# A minibinder for GrpE, substitution by substitution

A tryptophan marks one end of this site on GrpE from the PVC group of bacteria, and a largely hydrophobic helical surface stretches away from it. The binder is a helical protein of 65 residues. Every structure here, and every gain, loss or neutral effect, is an estimate from computation rather than a measurement.

Target: MVDKDEEQIKQNVEEDLSSTVEQTGEENIEFPSAPNHPKQVLVTDEELKALKKEATEYKDKYLRLLADSENARKRLQKERQEISRYALENMVVDFLKPLDNLENALKFAQGMSDEVKNWAFGFQMILTQFKDVLASNGITALESQGTFFDPHLHEAIEMVETDSYAPGIIVEENVRGYKMGDRMIRPARVKVAKAISAIDPQDKSELNENN

Starting binder: SFEEFLKLLKRLNLSSLVSFFESFAEYFEEFKKSPDDEEAEVFREVFREIFRSFREAFEKFFRSR

A model of the two together, with the target as the first chain:
Amino acid sequence: MVDKDEEQIKQNVEEDLSSTVEQTGEENIEFPSAPNHPKQVLVTDEELKALKKEATEYKDKYLRLLADSENARKRLQKERQEISRYALENMVVDFLKPLDNLENALKFAQGMSDEVKNWAFGFQMILTQFKDVLASNGITALESQGTFFDPHLHEAIEMVETDSYAPGIIVEENVRGYKMGDRMIRPARVKVAKAISAIDPQDKSELNENN
Amino acid sequence: SFEEFLKLLKRLNLSSLVSFFESFAEYFEEFKKSPDDEEAEVFREVFREIFRSFREAFEKFFRSR
Repeated sequence: MVDKDEEQIKQNVEEDLSSTVEQTGEENIEFPSAPNHPKQVLVTDEELKALKKEATEYKDKYLRLLADSENARKRLQKERQEISRYALENMVVDFLKPLDNLENALKFAQGMSDEVKNWAFGFQMILTQFKDVLASNGITALESQGTFFDPHLHEAIEMVETDSYAPGIIVEENVRGYKMGDRMIRPARVKVAKAISAIDPQDKSELNENN
Repeated sequence: SFEEFLKLLKRLNLSSLVSFFESFAEYFEEFKKSPDDEEAEVFREVFREIFRSFREAFEKFFRSR
């Protein structure tokens, strides 16, 4: 247990009988003759109280000014933090294009030689590091594939007839969306599942082959 | 000056991006040295353009400041 009690130290030092100092000898110290004593001026009791009140009012005004100055300093510090956040946001917008190109290149690498796939794996890990850096600064990718389409987050570029996913589920993400906190930077562009309309019983009389 | 660029990133609390940029550059330099098949040469050009795009985005930000 770390002892942070200052009271024990005071008791050990100040409890002593060392307070044997006599105070009567101090009157024997002569100062230089003081022709520089301040002049006494006659003032009324009301004038003295008025002067003391004015001094107190100036002191209070001064203390208020110091508080206002500190509040202004804190406000400026907060504004600087917001400027840094906006600078990051603006910079990220410029990264979205090369980030998209990197993701696309890595996707196409999966159809190439084992040597290219091995190199792509390392670039994928570095891409993940970049996304982790963005996330630590409040910039996150929107979740798209396998989630329900949300018009506030996603833009549908195509409706895909399929029974592999429930209607309204995102089957493919073509462009990744990003947000910073609750601000949308860019919506995701996605393909959304819809029901296979050719199976509709009302149209079965014309059902032949899939054209 | 690359060092001034890194100092500015740290000043803007962006030091984590310094690590990304250094990692990307180091890995791409090793990729450029690899005596791979012809498909790897295609990817070297693609990744060279991607790396240049990232660098230009960083430099654009600092020129505007």

The binder's second helix lies along the target's W119, F123, I126 and F130, while its third runs from M112 past L102 to F95 and M91. Below, residues numbered up to 65 are the binder's, and higher numbers are the target's. Each variant is built on and compared with the reference, the best design so far.

## F47→M

F47→M gives a predicted gain. In the third helix, the phenylalanine touches L102, A105, L106 and F123; methionine keeps only L102 and F123, and binder F21 now reaches F95. A flexible hydrophobic chain may let the helices settle better than a rigid ring does. This becomes the reference.

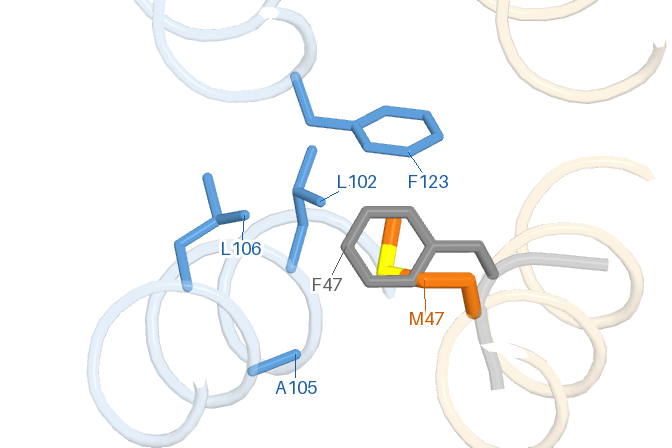
F47→M beside target L102, A105, L106 and F123, with the old side chain gray, the new one orange and target residues blue. The close-ups each come from a single predicted structure, whose polar contacts are dashed; the text follows the consensus of the predictions, so the two can differ.

## E39→T/A57→Y

E39→T/A57→Y underperforms badly in silico. Threonine gives up the glutamate's hydrogen bond to the S113 backbone and only grazes M112. Farther along the third helix, tyrosine adds P98 to the alanine's contacts with D94 and F95. The ring may be too bulky there, but this pair alone cannot separate the effects.

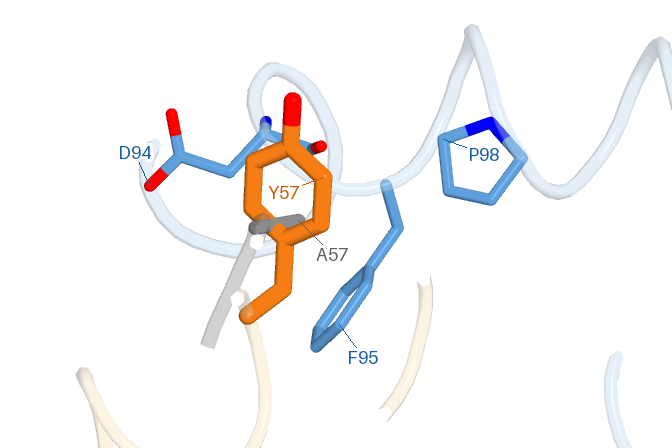
A57→Y with target D94, F95 and P98.

## E39→R/A40→I

E39→R/A40→I ranks level with the reference. Arginine trades the M112 contact and S113 hydrogen bond for a salt bridge to E115, and isoleucine rests against E115 and V116, where alanine hardly reached. Binder E30 meanwhile leaves W119, so gains and losses may cancel.

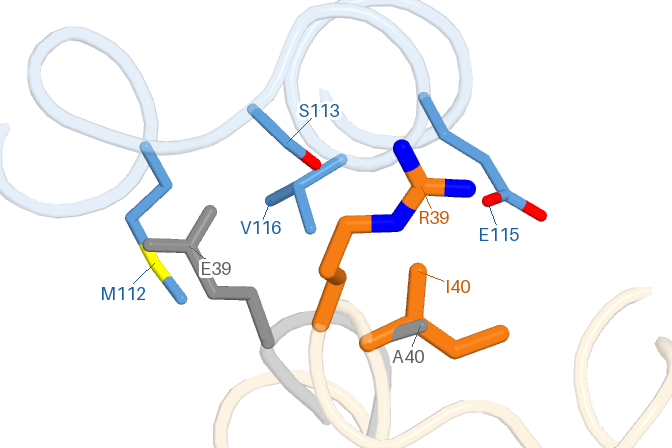
E39→R/A40→I with target M112, S113, E115 and V116.

## F31→V/A57→N

F31→V/A57→N brings a large predicted loss. Valine, in the second helix, still meets W119 and F123, though it offers less surface than the ring. Asparagine keeps D94 and F95 and adds a hydrogen bond to the D94 backbone. Either thinner packing at 31 or a polar amide against F95 could be responsible.

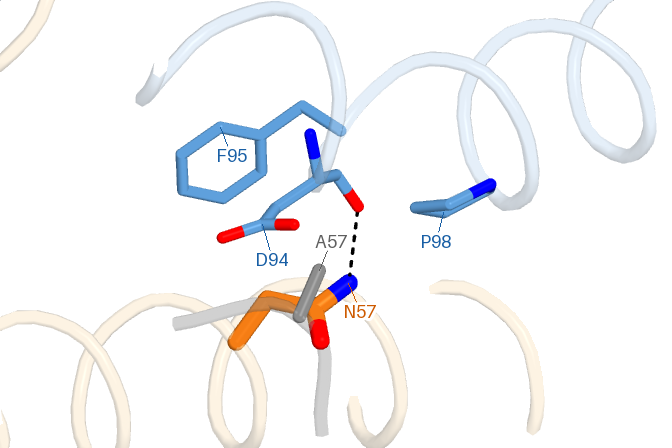
A57→N with target D94, F95 and P98.

## L12→Q/E39→T

L12→Q/E39→T is neutral in silico. In the first helix, position 12 loses its A87 contact and backbone hydrogen bond to S84. T39 touches M112 without bonding to S113. Since threonine is tolerated here, A57→Y is the likelier cause of the earlier loss with E39→T.

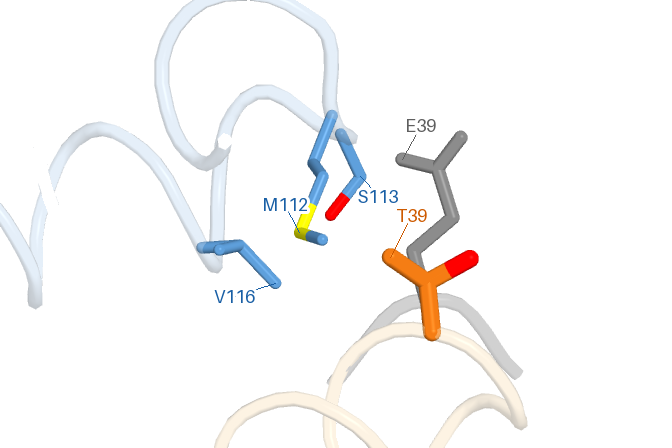
E39→T with target M112, S113 and V116.

## F31→Y/A57→T

F31→Y/A57→T leaves the ranking essentially unchanged. Tyrosine preserves an aromatic face against W119 and F123, and threonine retains D94 and F95, although binder S53 slips off P98. Position 57 apparently has room for a compact side chain slightly larger than alanine.

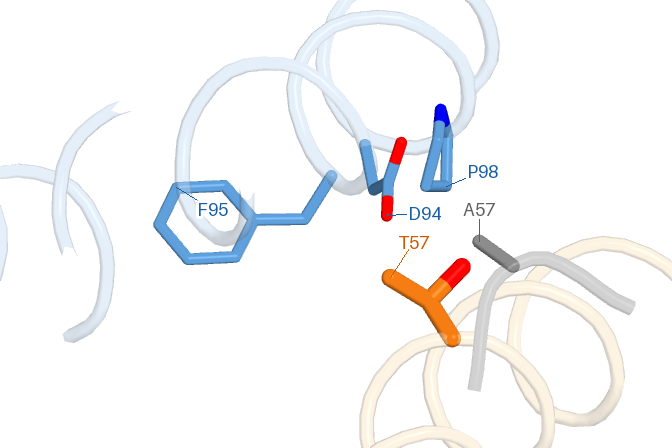
A57→T with target D94, F95 and P98.

## S16→G/F24→W

S16→G/F24→W outperforms the reference in silico. Both substitutions lie in the second helix. Glycine nearly abandons the serine's contact with V133, while tryptophan meets the same L102, F123 and I126 as phenylalanine, and binder Y27 gains a hydrogen bond to the G122 backbone. The broader ring plausibly fills this hydrophobic patch better, though neither substitution is tested alone. Both are carried forward.

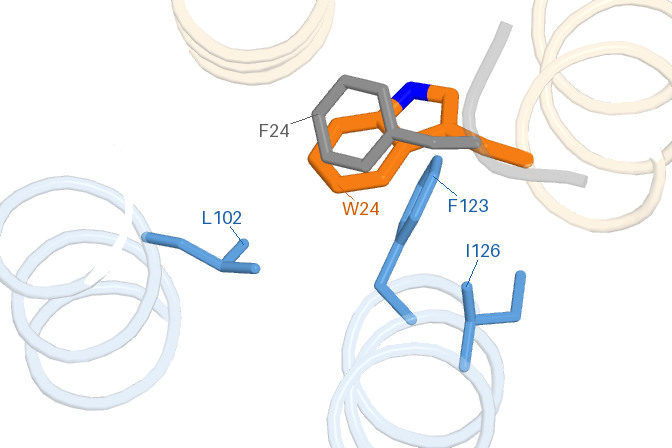
F24→W with target L102, F123 and I126.

## L17→V/W24→H

L17→V/W24→H ranks far worse. The shorter valine still reaches F130 and V133. Histidine keeps I126 and hydrogen-bonds to Q129, but leaves L102 and F123; binder S23 loses its own bond to Q129, and F54 comes off F130. Lost hydrophobic packing at either position, or both, is a likely explanation.

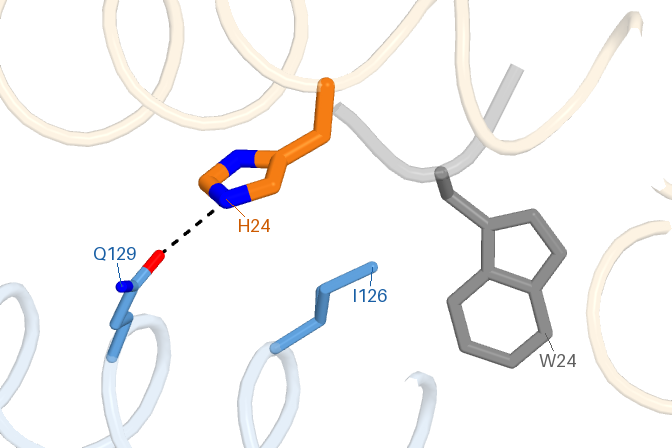
W24→H with target I126 and Q129, the old binder superimposed on the new pose.

## Y27→F/I50→L

Y27→F/I50→L produces no clear predicted change. Without the hydroxyl, position 27 loses its hydrogen bonds to the W119 and G122 backbones, yet the ring stays against both residues, F123 and I126. Leucine takes over the isoleucine's contacts with N101 and L102. At 27, the ring seems to matter more than the hydroxyl.

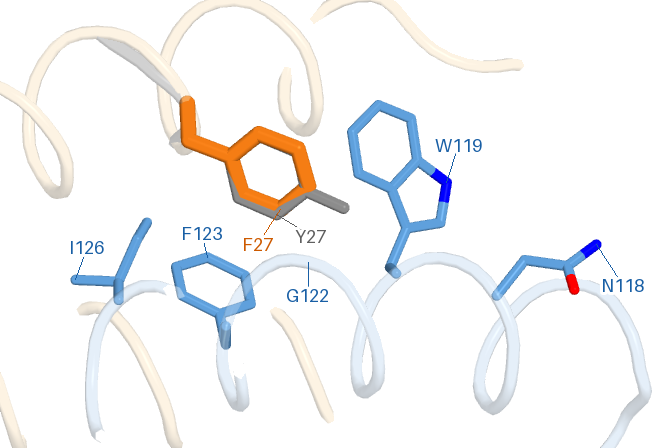
Y27→F with target N118, W119, G122, F123 and I126.

## F61→A

F61→A ranks about the same. Near the end of the third helix, alanine still touches M91 but lets go of A87, which binder L12 picks up. A large ring appears dispensable at this edge.

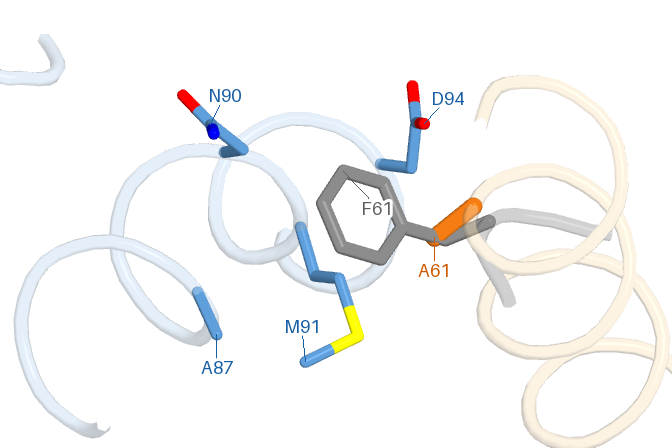
F61→A with target A87, N90, M91 and D94.

## S23→D

With S23→D, the prediction holds steady. Like serine, aspartate lies against I126 and hydrogen-bonds to Q129. This second-helix position accepts a negative charge, presumably because the carboxylate can serve the same polar partner.

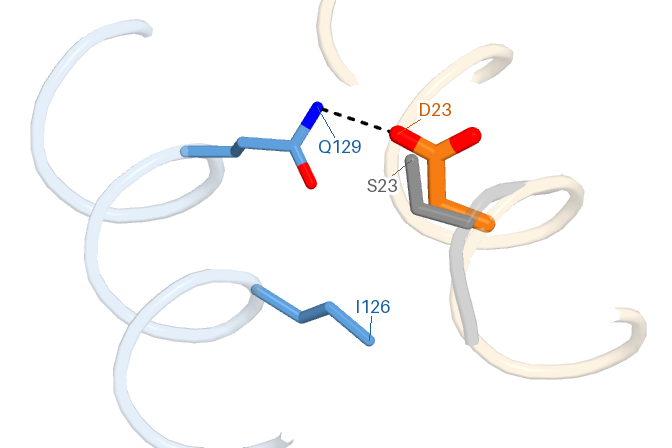
S23→D with target I126 and Q129.

## S34→K/P35→A

S34→K/P35→A performs on a par with the reference in silico. In the loop between the second and third helices, lysine keeps the W119 contact but drops the serine's hydrogen bond to E115, with no salt bridge in its place. Alanine, like proline, only skims the target.

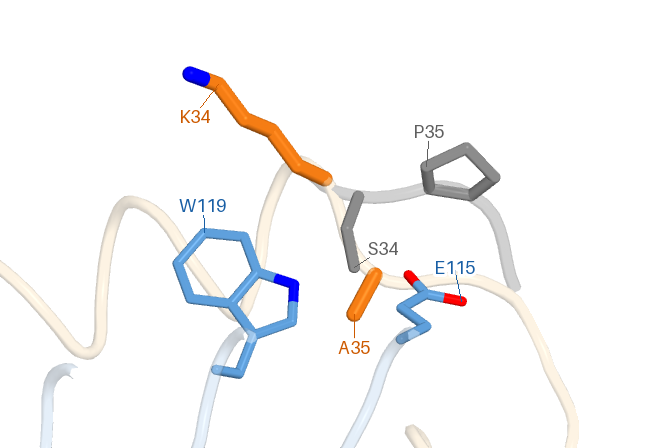
S34→K/P35→A with target E115 and W119.

## F31→N/D37→E

For F31→N/D37→E, the predicted loss is large. In the loop, glutamate behaves like aspartate, bonding to S113 while sitting near the like-charged E115. Asparagine keeps W119 but loses F123, and the neighboring binder residues rearrange around W119. I suspect the small polar group at 31 is a poor partner for these aromatic rings, although D37→E may contribute.

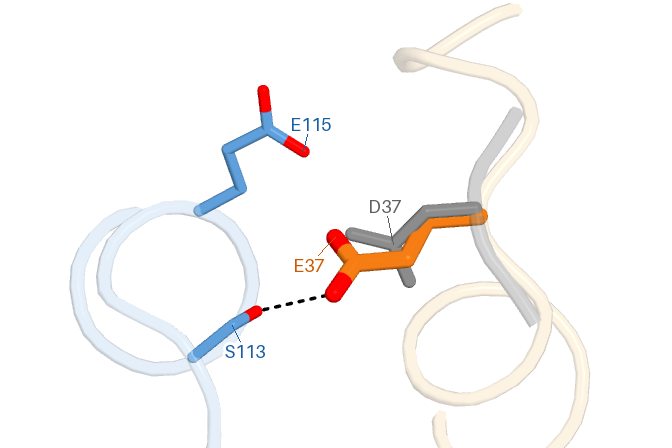
D37→E with target S113 and E115.

## F31→L/E59→M

F31→L/E59→M ranks better. Leucine holds both W119 and F123, while position 59 in the third helix has no lasting target contact as either residue. Binder Y27 loses its G122 bond, and at the other end of the site binder N13 forms hydrogen bonds to S136 and N137. Leucine may supply enough hydrophobic bulk with an easier fit, but the credit cannot be divided. This is the new reference.

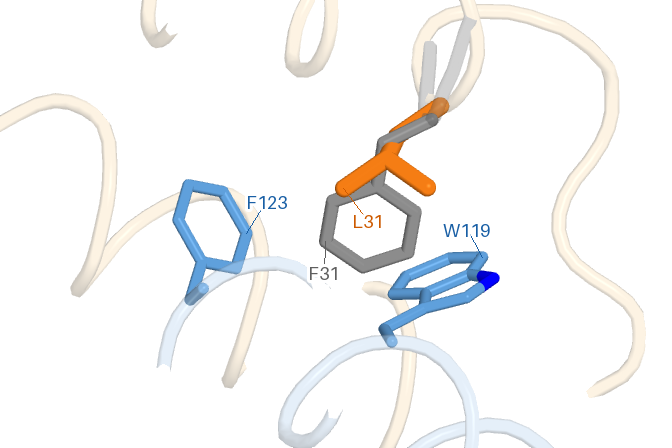
F31→L with target W119 and F123.

## P35→A

On its own, P35→A gives a predicted loss. Proline only brushes E115 and W119, and alanine only E115, so local contacts explain little. However, the distant N13 bonds to S136 and N137 disappear. Proline's rigidity may help hold this reference in position; the same substitution was tolerated alongside S34→K in an earlier background.

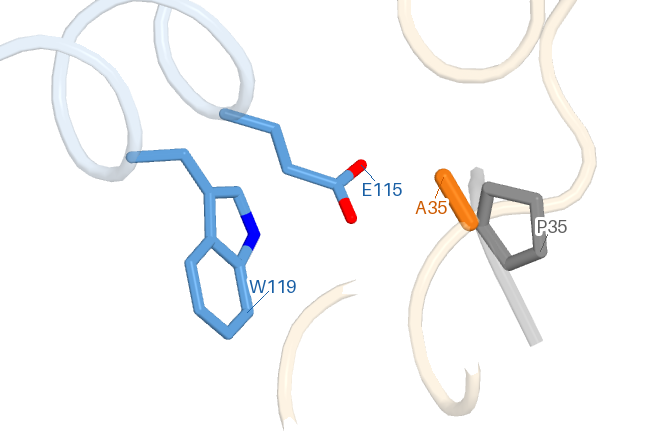
P35→A with target E115 and W119.

## F20→Y/F61→L

F20→Y/F61→L underperforms by a wide margin in silico. Tyrosine keeps I126 and F130, and leucine keeps M91, but the N13 hydrogen bonds vanish again. Because position 61 earlier tolerated alanine, the likelier problem is the added hydroxyl at 20, which may sit poorly among hydrophobic side chains.

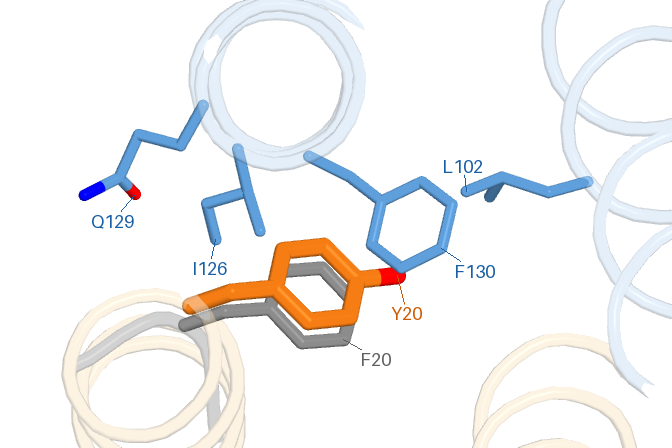
F20→Y with target L102, I126, Q129 and F130.

## The final design

The best design carries S16→G/F24→W/F31→L/F47→M/E59→M. It ranks far better than the start in silico, and its interface is predicted with confidence.

Final binder: SFEEFLKLLKRLNLSGLVSFFESWAEYFEELKKSPDDEEAEVFREVMREIFRSFREAFMKFFRSR

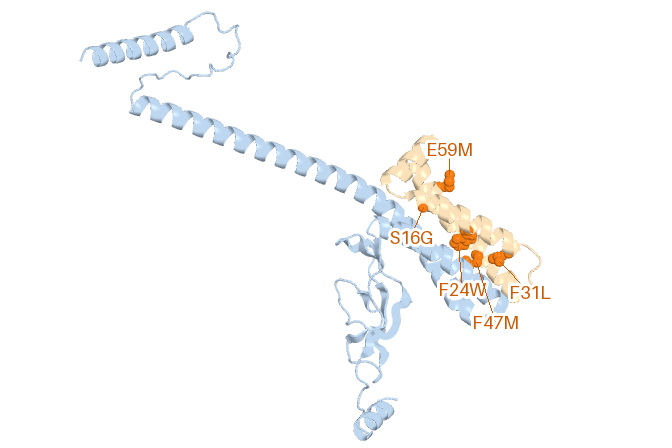
The whole final complex, with the target pale blue, the binder pale orange and side chains that differ from the start as orange spheres.

## What this target wants

The predictions favor continuous hydrophobic cover from W119 to F95. On the binder's second helix, that means leucine or an aromatic at 31 against W119 and F123, a ring at 27, a large hydrophobic ring at 24 against L102, F123 and I126, and F20 and L17 over F130. On the third, flexible methionine is preferred to phenylalanine at 47, and alanine or threonine suits 57 beside D94 and F95. F43 and F54 make broad modelled contacts but were never varied.

The margins are more forgiving: positions 23, 39 and 61 accept different chemistry. P35 is worth keeping in the final background, where N13 bonds to S136 and N137.

The predictions argue against valine or asparagine at 31, histidine at 24, valine at 17, tyrosine at 20, and tyrosine or asparagine at 57, though each warning comes from a paired substitution. New hydrogen bonds at 24 and 57 did not rescue those variants, so the fit of the hydrophobic core appears to come first.